Biochemist: Which surface of the target does this antibody Fv cover?

Structural biologist: A patch of helices, strands and loops, mixing acidic and hydrophobic side chains, on a DUF504 domain-containing protein from Nitrososphaerota. Every structure and binding effect here comes from computation, not measurement.

Biochemist: The target is: MARKGRLEEIFSKALYADDAALYSVSYRDFENIVEVSLPEFVSLSENLQVIPQNRIVLVKKGNQILYRKHGY

The starting design is: VH: EVQLVQSGAEVKKPGESLKISCKGSGYNFSSSLIGWVRQMPGKGLEWMGIIYLFPSYIRYSPSFQGQVTISADKSISTAYLQWSSLKASDTAMYYCARNRRGRPGLAFWGQGTLVTVSS VL: DIQMTQSPSSLSASVGDRVTITCRASQSVSSQLNWYQQKPGKAPKLLIYAASSLQSGVPSRFSGSGSGTDFTLTISSLQPEDFATYYCQQRGSYPYTFGQGTKVEVK

Numbering is sequential along each chain. Antibody residues are marked heavy or light; the rest are the target's. What does heavy Ser32→Tyr + light Tyr94→Val do?

Structural biologist: Heavy Ser32 grazes Ser43, and light Tyr94 grazes Ala21. The variant is a poorer predicted binder. The new tyrosine hydrogen-bonds to Glu46, but the valine makes no lasting contact and heavy Tyr57 loses its bonds to Asp19 and Ala21, perhaps the greater cost.

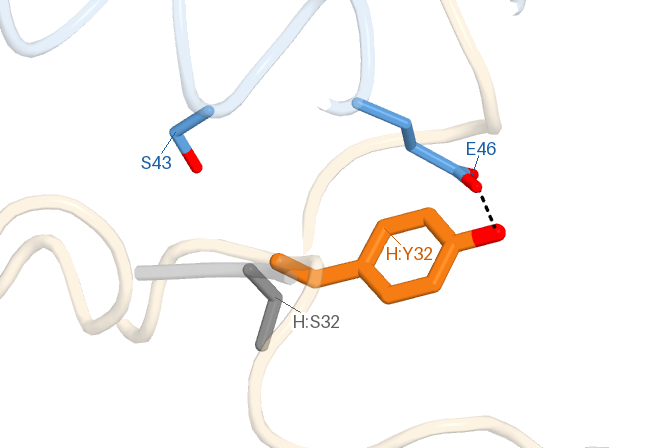
Heavy Ser32→Tyr beside Ser43 and Glu46, with the old side chain gray, the new one orange and target residues blue. The close-ups each come from a single predicted structure, whose polar contacts are dashed; the text follows the consensus of the predictions, so the two can differ.

Biochemist: And heavy Tyr57→Gln + heavy Asn99→Arg?

Structural biologist: The tyrosine bonds to Asp19 and the Ala21 backbone while lying against Ala20 and Pro39; the asparagine meets Leu44. The pair is predicted to be strongly deleterious. No reliable pose emerges, though losing a ring that both packs and bonds could matter.

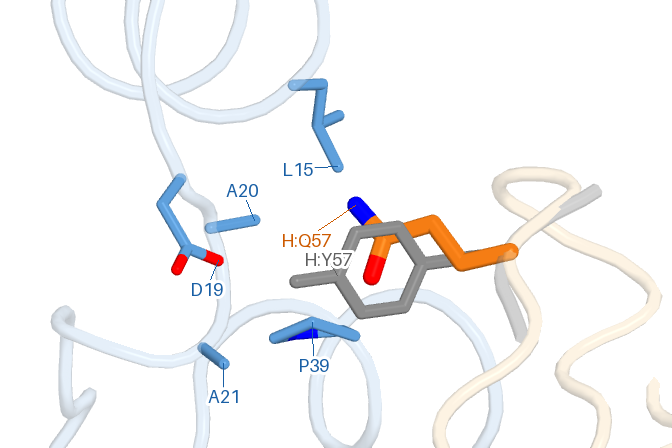
Heavy Tyr57→Gln, overlaid on the earlier pose, near Asp19, Ala20, Ala21 and Pro39.

Biochemist: What about heavy Gly102→Lys + light Arg91→Pro?

Structural biologist: The glycine backbone bonds to Tyr27 and Leu44, and the arginine forms a salt bridge with Glu40. This is a better predicted binder and becomes the running best. Lysine keeps those bonds and reaches Val50 and Ile51, plausibly through its long hydrocarbon stem. Proline gives up the bridge, but the heavy Gly105 backbone now bonds to Glu40.

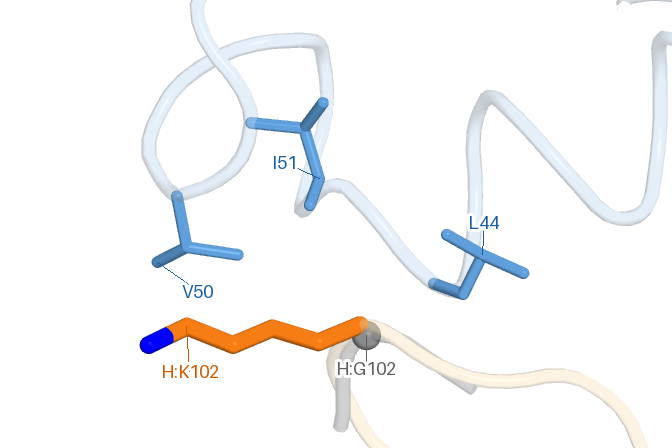
Heavy Gly102→Lys with Leu44, Val50 and Ile51.

Biochemist: From there, heavy Arg98→Gly + heavy Asn99→Arg?

Structural biologist: Heavy Arg98 has no persistent target contact; heavy Asn99 now touches Glu40 and bonds to Ser43. The result is a far poorer predicted binder, with no trustworthy pose. Arginine may crowd position 99, or glycine may loosen the loop.

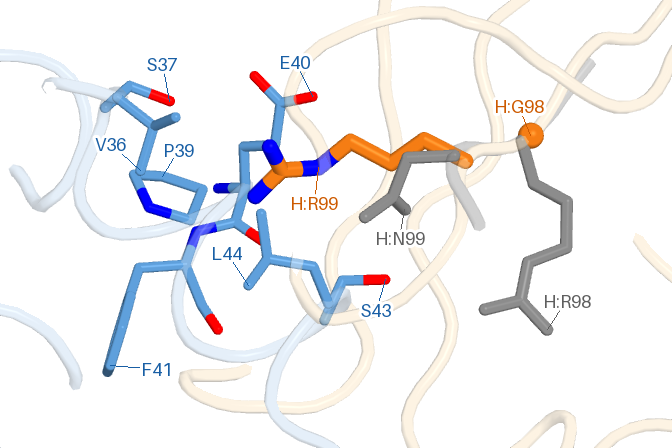
Heavy Arg98→Gly + heavy Asn99→Arg, overlaid on the earlier pose, near Glu40, Ser43 and Leu44.

Biochemist: Heavy Tyr52→His + heavy Arg103→Ile?

Structural biologist: The tyrosine rests against Val42, and the arginine pairs with Asp29. These swaps are predicted to be strongly deleterious. Placement is uncertain, but isoleucine cannot form that salt bridge.

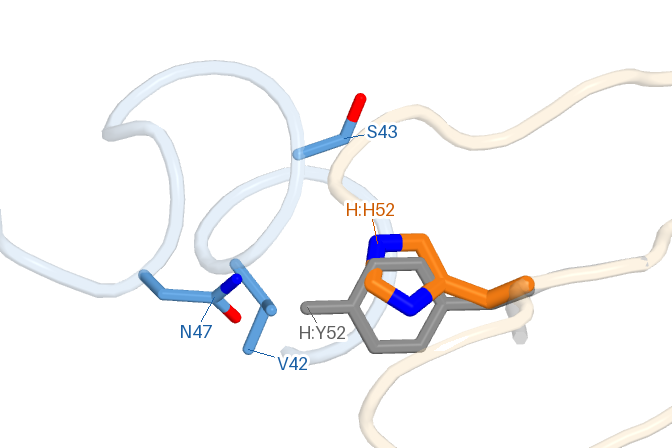
Heavy Tyr52→His near Val42, Ser43 and Asn47.

Biochemist: How does heavy Ser31→Gly + light Tyr94→His fare?

Structural biologist: The serine skims Val42, Ser43 and Glu46; the tyrosine skims Ala21. This round is predicted to be neutral, so the running best stands. The glycine backbone bonds to Ser43 and histidine settles against Ala21, perhaps offset by heavy Gly105 releasing Glu40.

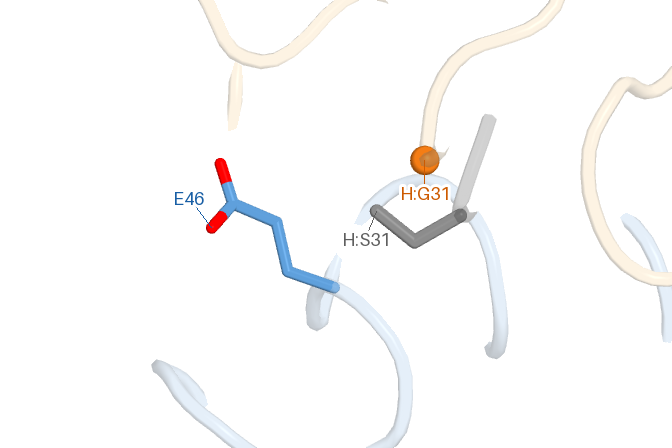
Heavy Ser31→Gly near Glu46.

Biochemist: And heavy Tyr52→Glu + heavy Arg103→Val?

Structural biologist: Again the originals meet Val42 and Asp29, respectively. The variant is a much poorer predicted binder, without a dependable pose. Removing a positive charge and adding a negative one probably suits this acidic surface badly.

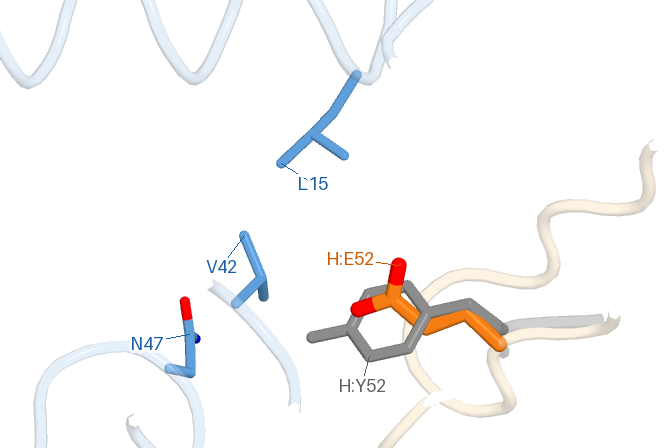
Heavy Tyr52→Glu, overlaid on the earlier pose, near Leu15, Val42 and Asn47.

Biochemist: What happens with heavy Ser32→Met + light Pro91→His?

Structural biologist: The serine only brushes Ser43, and the proline brushes Ser37 and Glu40. The combination is predicted to be beneficial and is the new running best. Histidine hydrogen-bonds to Glu40, as does light Tyr96, while light Tyr94 bonds to Ser37. Methionine remains peripheral. That polar network may explain the gain, though neither swap is tested alone.

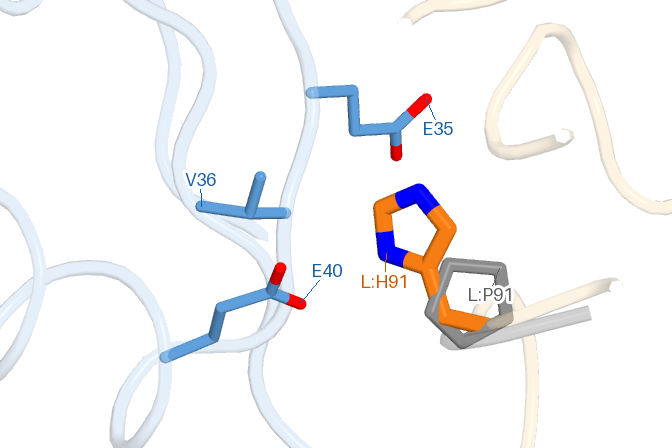
Light Pro91→His with Glu35, Val36 and Glu40.

Biochemist: Next, heavy Arg101→Asn + light Tyr96→Ala?

Structural biologist: The arginine forms a salt bridge with Glu46 and touches Val50; the tyrosine bonds to Glu40. This is a far poorer predicted binder. It has no credible pose, possibly because both glutamates lose a partner.

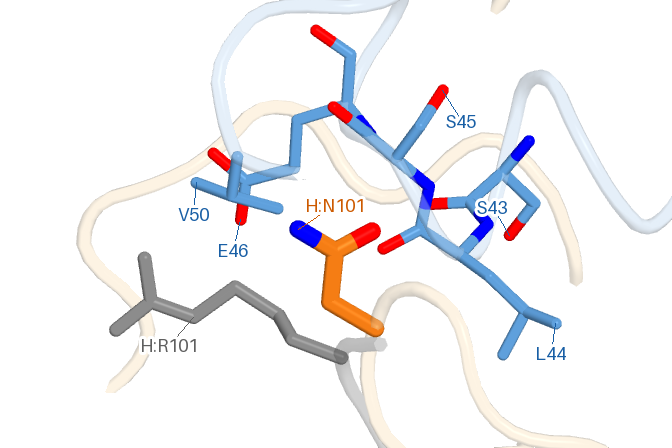
Heavy Arg101→Asn, overlaid on the earlier pose, near Glu46 and Val50.

Biochemist: Heavy Asn99→Ser + heavy Arg103→Tyr?

Structural biologist: The asparagine bonds to Ser43 and contacts Leu44, while the arginine pairs with Asp29. The round is predicted to be strongly deleterious. Serine hardly reaches Leu44 and drops the Ser43 bond. Tyrosine hydrogen-bonds to Asp29, which may be a weak substitute for charge pairing.

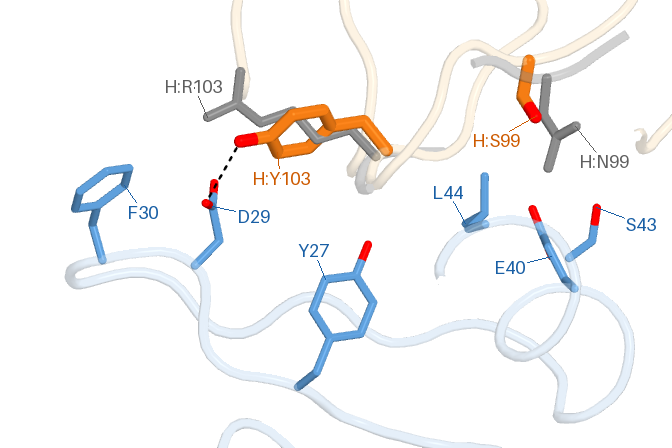
Heavy Asn99→Ser + heavy Arg103→Tyr with Asp29, Ser43 and Leu44.

Biochemist: What of heavy Lys102→Glu + light Tyr96→Phe?

Structural biologist: The lysine holds Tyr27 and Leu44 by its backbone and lies along Val50 and Ile51; the tyrosine bonds to Glu40. The design is a much poorer predicted binder. Its pose changes, putting glutamate against Ala20 and Pro39 and phenylalanine against Tyr16 and Ala17. Charge reversal may disfavor the original arrangement.

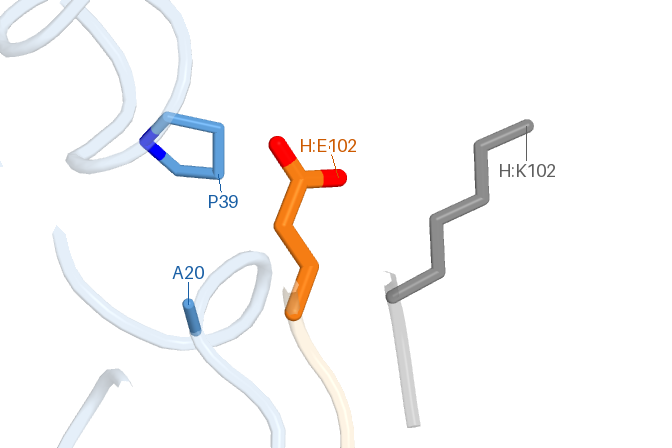
Heavy Lys102→Glu near Ala20 and Pro39, with the old binder overlaid on the new pose.

Biochemist: And heavy Ser31→Ile + light Tyr96→Thr?

Structural biologist: The serine touches Glu46 and bonds to Ser43 through its backbone; the tyrosine bonds to Glu40. Together the swaps are predicted to be deleterious. Neither newcomer keeps a stable contact, and light Tyr94 lets go of Ala21 and Ser37. Threonine is probably too short to reach Glu40.

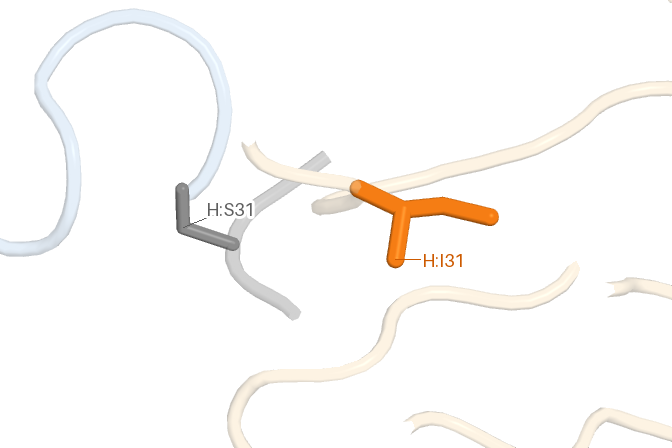
Heavy Ser31→Ile, with the old binder overlaid on the new pose and no target residue close enough to draw.

Biochemist: How about heavy Tyr52→Phe + light Tyr96→Trp?

Structural biologist: Heavy Tyr52 now sits against Pro39 and Ser43, and light Tyr96 bonds to Glu40. This is a better predicted binder and takes over as the running best. Phenylalanine keeps those neighbors and adds Glu40, which tryptophan also leans against. Broader aromatic packing seems to outweigh the lost hydrogen bond.

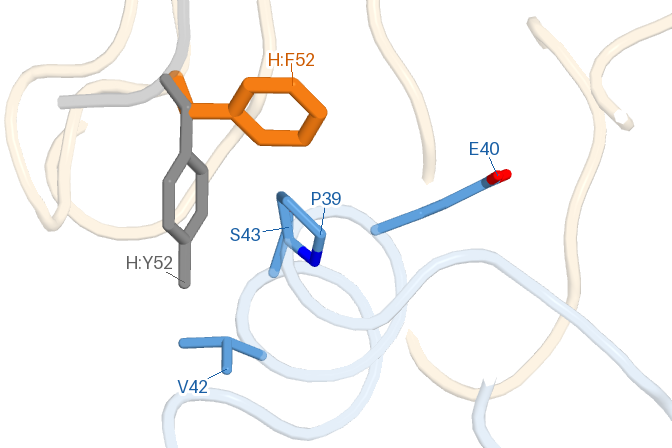
Heavy Tyr52→Phe with Pro39, Glu40, Val42 and Ser43.

Biochemist: Then heavy Phe54→Trp + light Ser53→Glu?

Structural biologist: The phenylalanine contacts Val42 and Asn47, and the serine grazes Asn32. The pair is predicted to be strongly deleterious. Tryptophan keeps only Val42, glutamate finds no partner, and heavy Leu33 and heavy Tyr57 lose bonds to Ser43 and Ala21, respectively. Added bulk or negative charge could be responsible.

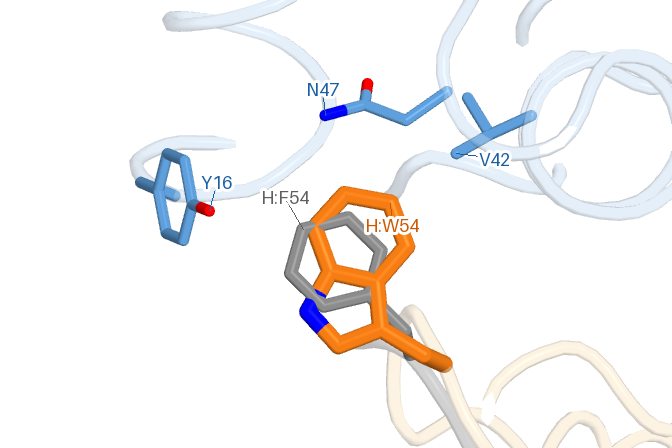
Heavy Phe54→Trp near Tyr16, Val42 and Asn47.

Biochemist: Heavy Phe54→Leu + heavy Gly105→Arg?

Structural biologist: The ring meets Val42 and Asn47, while the glycine just brushes Glu40. The outcome is a far poorer predicted binder, with no convincing pose. Arginine may not fit where the loop has glycine, but leucine could contribute too.

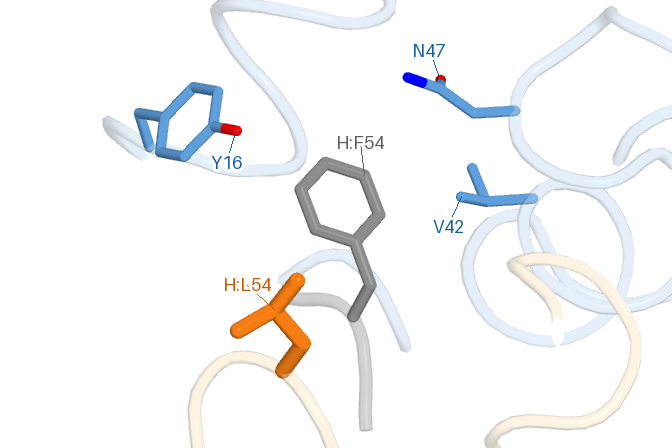
Heavy Phe54→Leu, overlaid on the earlier pose, near Tyr16, Val42 and Asn47.

Biochemist: What about heavy Ser31→Phe + heavy Phe54→Met?

Structural biologist: The serine engages Ser43 and Glu46; the phenylalanine, Val42 and Asn47. This round is predicted to be neutral and is not carried forward. The new ring keeps the serine's contacts and picks up Asn47, perhaps compensating for methionine, which only skims Val42.

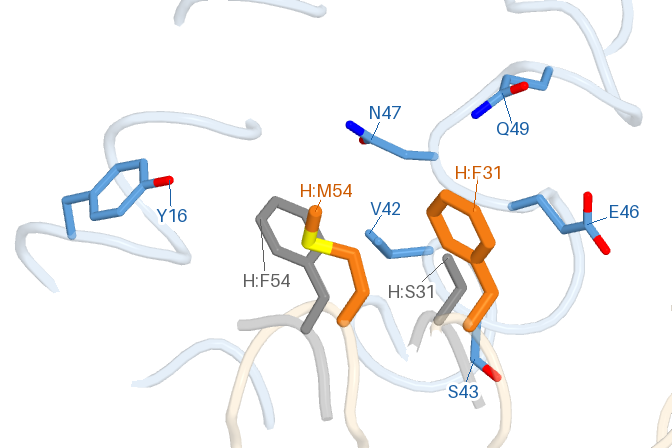
Heavy Ser31→Phe + heavy Phe54→Met with Val42, Ser43, Glu46 and Asn47.

Biochemist: And heavy Ser31→His + heavy Arg103→Glu?

Structural biologist: The serine again meets Ser43 and Glu46, and the arginine pairs with Asp29. The swaps are predicted to be strongly deleterious. No pose is reliable, but glutamate would be expected to repel Asp29.

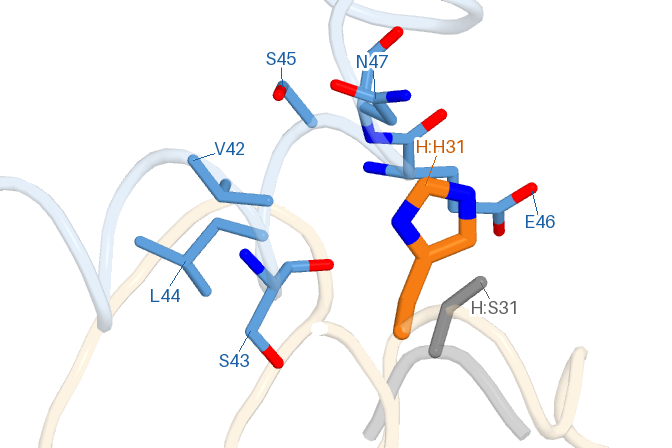
Heavy Ser31→His, overlaid on the earlier pose, near Ser43, Glu46 and Asn47.

Biochemist: Which design is best overall?

Structural biologist: The one carrying heavy Ser32→Met + heavy Tyr52→Phe + heavy Gly102→Lys + light Arg91→His + light Tyr96→Trp. It is a far better predicted binder than the start, with a confidently modelled interface.

Its sequence is: VH: EVQLVQSGAEVKKPGESLKISCKGSGYNFSSMLIGWVRQMPGKGLEWMGIIFLFPSYIRYSPSFQGQVTISADKSISTAYLQWSSLKASDTAMYYCARNRRKRPGLAFWGQGTLVTVSS VL: DIQMTQSPSSLSASVGDRVTITCRASQSVSSQLNWYQQKPGKAPKLLIYAASSLQSGVPSRFSGSGSGTDFTLTISSLQPEDFATYYCQQHGSYPWTFGQGTKVEVK

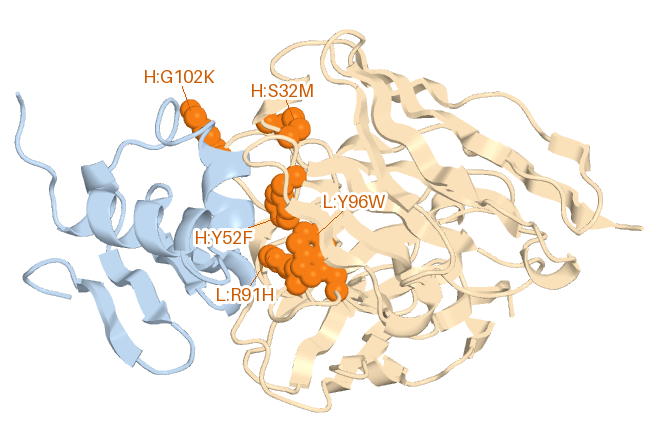
The final complex, target pale blue and binder pale orange, with side chains that differ from the start as orange spheres.

Biochemist: So what does this target want?

Structural biologist: The predictions favor positive partners for its acids: heavy Arg59 at Asp19, heavy Arg101 at Glu46 and heavy Arg103 at Asp29. They favor hydrocarbon contact from heavy Lys102 at Val50 and Ile51 and from heavy Pro104 at Val34, Val36 and Leu44. Aromatic rings suit heavy 52, 54 and 57 and light 96, around Pro39, Glu40 and Val42, with hydrogen bonds from light His91 to Glu40 and heavy Asn99 to Ser43.

They disfavor added acidic residues, replacing heavy Asn99 or heavy Arg103, and small side chains at light 96. Since the swaps all come in pairs, each single-position preference remains an inference.